# Tuning a minibinder against a Sulfolobus DUF3211 protein

The target is a DUF3211 domain-containing protein from an unclassified Sulfolobus. Its binding site runs across beta strands rich in hydrophobic side chains and into the neighboring loops.

Target sequence: MRNRETEYQLFEVINVKPLIVKFSVKDENITLMFYLIPNLVRIEKDQVVSVVSSAIFSVFSDKPRFDDMCDPRKFINKTPIIPEITTIDEGGTEIRVNDKKIIKIKAKITNINVYSDLRDNLGNPCVNVSWIQSINVE

The binder has 64 residues and meets this site with three strands and several loops.

Starting design: MLPRALKLEVVSMRQDPDTGDVTVKLRLTYIDRDGELRSVTGLAIVRPDDAPGAAIDPEFDLDN

Every structure and outcome here is computed, and none has been checked by experiment. Each variant is built from the running best, initially the starting design, and compared with it. Mutations always refer to the binder.

## L26E/P52K

Binder L26, on the second strand, rests against target I56, while loop residue P52 touches target V52. With L26E/P52K, the design is predicted to be a poorer binder than the running best.

E26 only grazes target I56, and K52 brushes target S53, S54 and W131. Trading two nonpolar contacts for charged groups probably weakens packing, though the two effects cannot be separated.

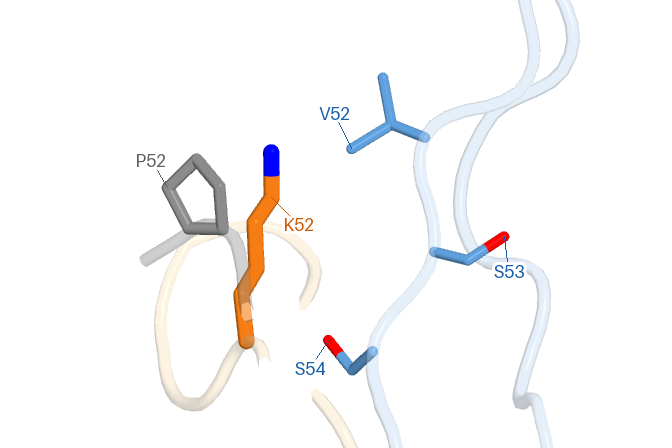
P52K near target V52, S53 and S54, with the old binder overlaid on the new pose, the old side chain gray, the new one orange and target residues blue. Here and below, any dashes link polar atoms that lie close in one sampled model; a bond that most other predictions lack is treated as absent in the text.

## M13F

M13, on the binder's first strand, sits against target V13, V16 and I37. Between the running best and the M13F variant, the better predicted binder is the running best, by far.

F13 adds target F11 and P38, but binder D50 loses its hydrogen bond to target N39. A rigid ring may fit this patch less comfortably than flexible methionine.

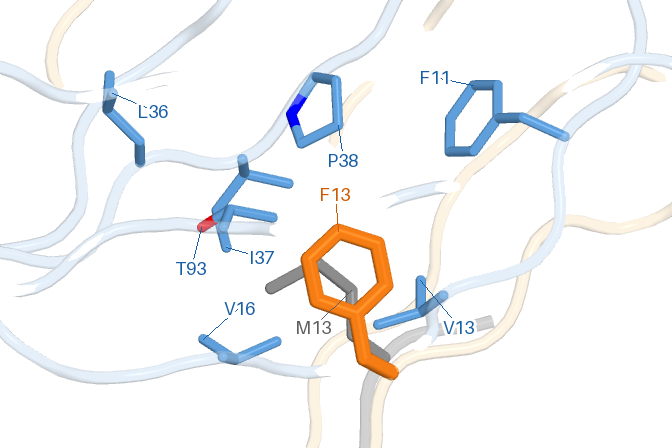
M13F among target F11, V13, V16, I37 and P38.

## L6Q/L8Y

On the same strand, L6 grazes target F60, while L8 lies against target Y35, S58 and F60 and makes a backbone hydrogen bond to Y35. The L6Q/L8Y change is predicted to hurt binding badly.

Q6 has no lasting contact. Y8 keeps the hydrogen bond but trades target F60 for I56 and F57. Both positions thus let go of target F60, which may contribute to the loss.

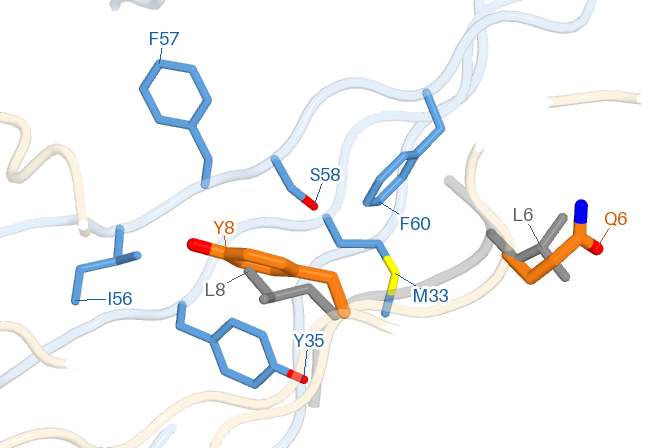
L6Q and L8Y with target Y35, I56, F57, S58 and F60.

## L8F

This mutation changes only L8, the neighbor of target Y35, S58 and F60. L8F is expected to make a poorer binder than the running best.

F8 keeps those partners and adds target M33, I56 and F57, so the contacts do not explain the result. Both aromatic replacements may simply be too bulky here.

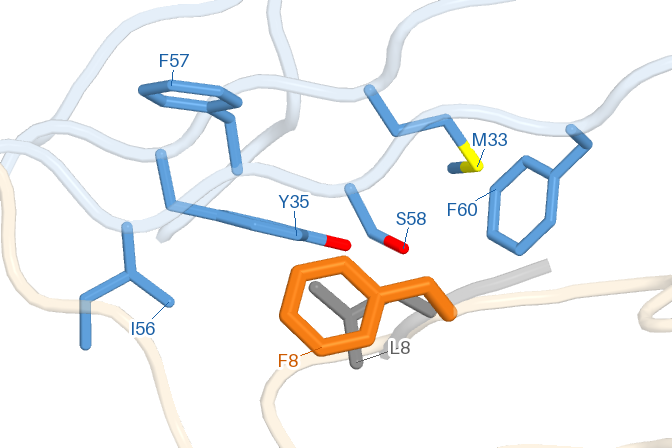
L8F beside target M33, Y35, I56, F57, S58 and F60.

## D50E

Binder loop residue D50 makes a backbone hydrogen bond to target N39. Of the running best and the D50E variant, the variant is expected to bind better.

E50 has no steady contact itself, and binder R47 also loses its bond to N39. However, binder P48 now meets target L40, binder D57 meets target F57, and binder I56 forms a backbone hydrogen bond with that same F57. The loop seems to resettle, extending its pairing with the target strand. D50E is carried forward.

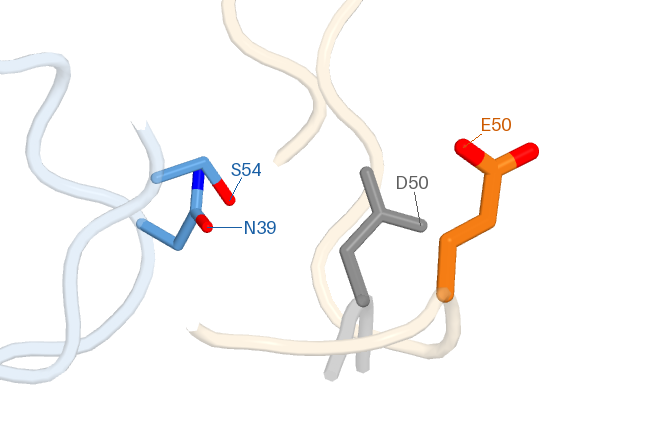
D50E near target N39 and S54.

## L2M

In the new running best, binder L2 touches target F66. The L2M change is predicted to be neutral for binding.

M2 also reaches target P64 and R65, but extra contact so near the chain's end may be worth little. Leucine stays.

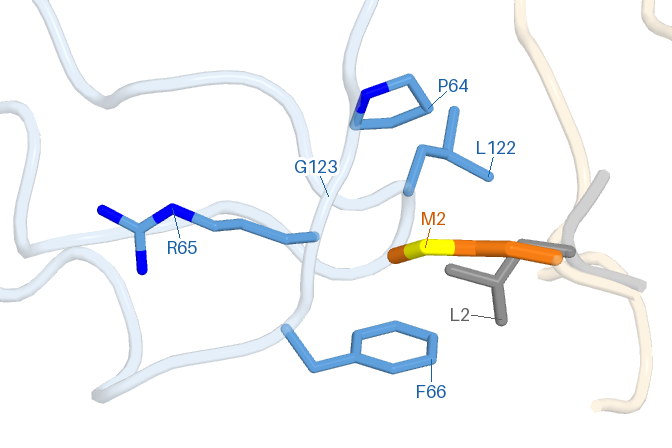
L2M beside target P64, R65 and F66.

## P48A

Binder loop residue P48 leans on target L40. With P48A, the binder is modelled as on par with the running best.

A48 hardly reaches L40, suggesting that this contact is dispensable. The mutation is not kept.

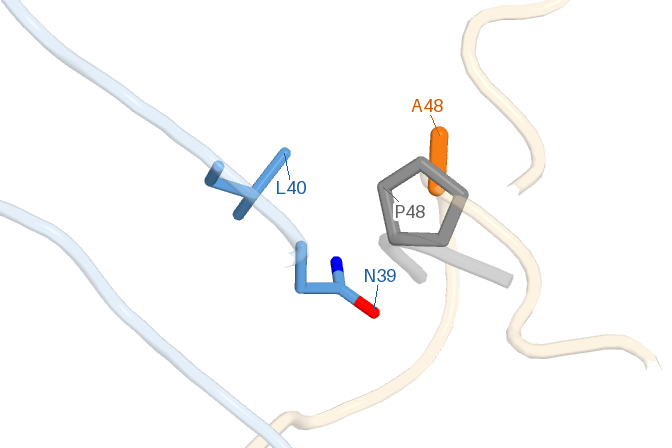
P48A next to target N39 and L40.

## A55L/D57H

Binder loop residues A55 and D57 both touch target F57, and D57 sits near another negative charge, target D120. Between the running best and A55L/D57H, the prediction favors the variant.

L55 spreads across target A55, F57 and W131. H57 keeps the F57 contact and hydrogen bonds to D120. Fuller hydrophobic packing and relief of charge repulsion are both plausible causes, and neither is tested alone. Both mutations join D50E in the running best.

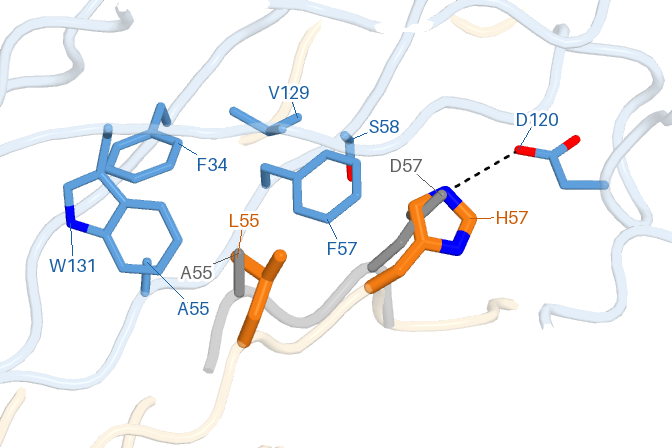
A55L and D57H with target A55, F57, D120 and W131.

## L2M/A54S

Binder L2 now touches target R65 and F66, while binder A54 makes backbone hydrogen bonds to target S54 and A55. L2M/A54S leaves predicted binding about the same.

M2 again reaches target P64. The new serine keeps the bond to target A55 and drops the other, apparently a tolerable loss. Neither mutation is retained.

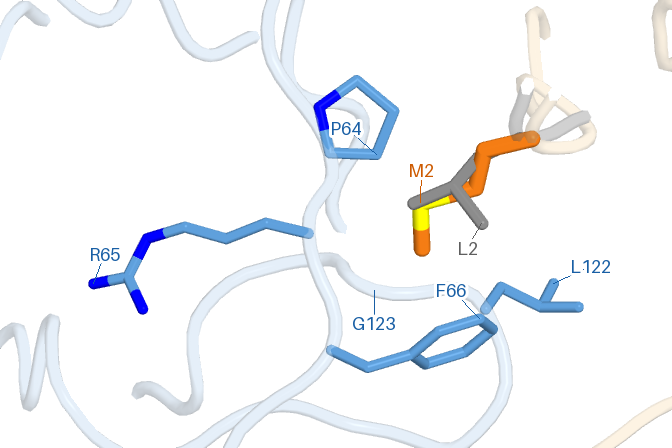
L2M with target P64, R65, F66 and L122.

## L55K/F60L

Binder L55 covers target A55, F57 and W131, and binder F60 makes a backbone hydrogen bond to target N121. L55K/F60L is expected to give a poorer binder than the running best.

K55 holds only target F57, and L60 has no stable partner. Lysine probably suits the hydrophobic patch less well, though the lost N121 bond could also matter.

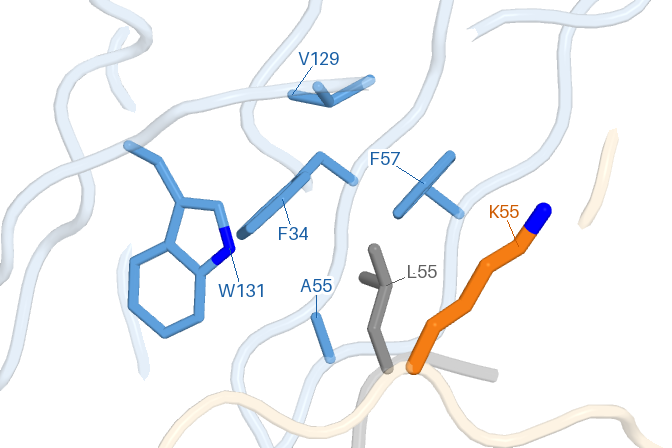
L55K near target F34, A55, F57, V129 and W131.

## V10L/I56T

V10, on the binder's first strand, touches target V16 and Y35. Binder I56 lies against target I56 and pairs its backbone with target A55 and F57. Of the running best and V10L/I56T, the running best is predicted to bind far better.

L10 keeps its partners and adds a backbone bond to Y35. T56 loses both the side-chain packing and the bond to target F57. That makes the smaller, polar threonine the likelier culprit, although it is not tested alone.

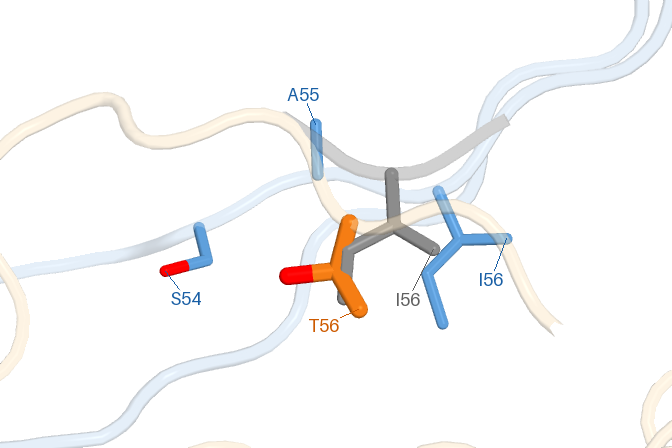
I56T opposite target S54, A55 and I56.

## Q15W/L55I

Binder Q15 touches target L10 and F11 and hydrogen bonds to the F11 backbone, while binder L55 contacts target A55, F57 and W131. The Q15W/L55I change sharply reduces predicted binding.

W15 keeps both neighbors but bonds to the backbone of target N39 instead. I55 retains only target F57, and binder H57 loses its bond to target D120. Either tryptophan's bulk or isoleucine's branching near the backbone could be responsible.

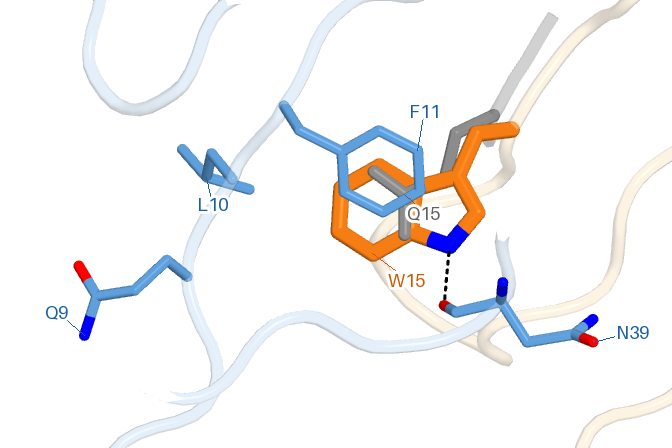
Q15W among target Q9, L10, F11 and N39.

## Q15K

Here Q15, the first-strand partner of target L10 and F11, changes alone. With Q15K, the design is predicted to bind less well than the running best.

K15 merely skims target F11 and N39. Both replacements at this position forfeit the bond to the F11 backbone, suggesting that glutamine's amide has the reach and geometry for it.

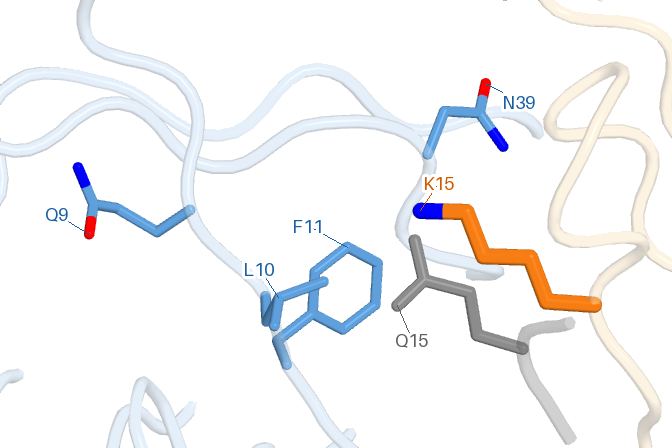
Q15K near target Q9, L10, F11 and N39.

## R4S

R4, early in the binder's first strand, lies against target D62. Between the running best and the R4S variant, the better modelled binder is the running best.

S4 makes no persistent contact, and the other contacts are unchanged. A long, positive side chain probably complements the acidic D62 in a way serine cannot.

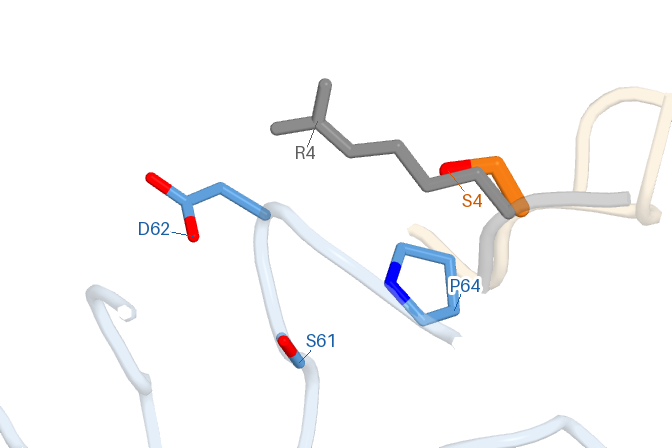
R4S beside target S61, D62 and P64.

## L62G

Near the binder's C terminus, L62 touches target L122. The L62G change is expected to hurt binding.

Glycine loses that contact, and the bond from binder H57 to target D120 also disappears. The leucine may act as a hydrophobic anchor that steadies the tail.

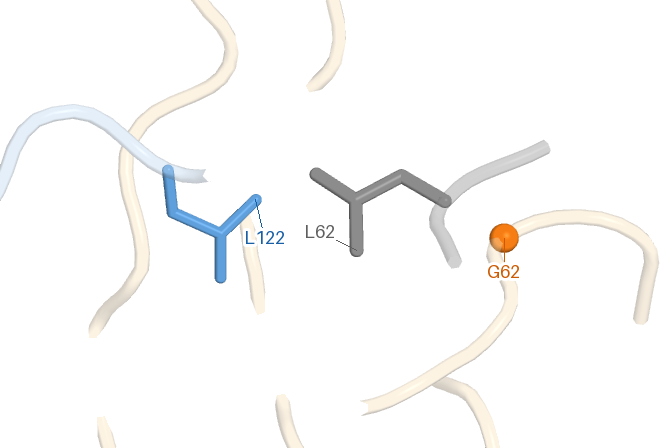
L62G next to target L122.

## G53H/F60L

Binder loop residues G53 and F60 make backbone hydrogen bonds to target N39 and N121, respectively. G53H/F60L is predicted to yield a much poorer binder than the running best.

H53 bonds to target S54 and A55 instead, binder A54 loses its bond to target S54, and L60 has no steady contact. The loop may need glycine's flexibility, but F60L appears in both this variant and L55K/F60L and could share the blame.

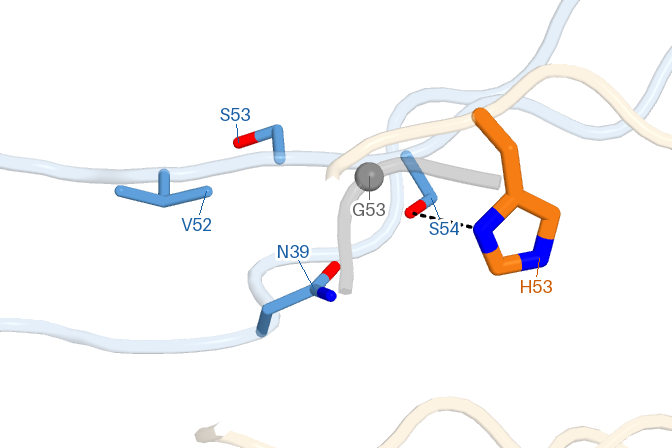
G53H with target N39, V52, S53 and S54.

## The final design

The best design overall is D50E/A55L/D57H. It is predicted to bind far better than the starting design, and its interface is modelled with confidence.

Final sequence: MLPRALKLEVVSMRQDPDTGDVTVKLRLTYIDRDGELRSVTGLAIVRPDEAPGALIHPEFDLDN

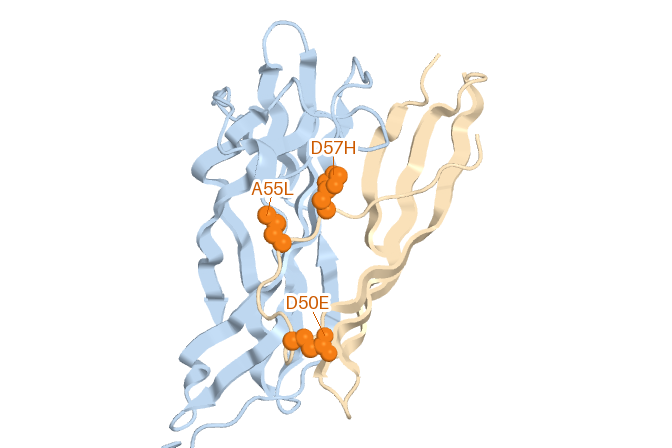
The final complex, with the target pale blue, the binder pale orange and the D50E, A55L and D57H side chains as orange spheres.

## What this target wants

The predictions favor moderately sized nonpolar side chains over the target's strands: binder L8 against target Y35 and F60, M13 against target V13, V16 and I37, and L26 against target I56. Around these, they favor glutamine at binder position 15 for the target F11 backbone, arginine at 4 for target D62, and leucine at 62 for target L122.

They also favor a loop that pairs its backbone with target A55 and F57, as seen once binder position 50 is glutamate. The preferred loop has glycine at 53, leucine at 55 reaching target W131, isoleucine at 56, and histidine at 57 facing target D120, although the evidence for those four comes from paired mutations.

The changes to avoid, by these predictions, are aromatic rings at binder positions 8 and 13, short side chains at 4 and 62, and probably charged or polar groups on the hydrophobic patches. Touching more target residues does not by itself improve predicted binding.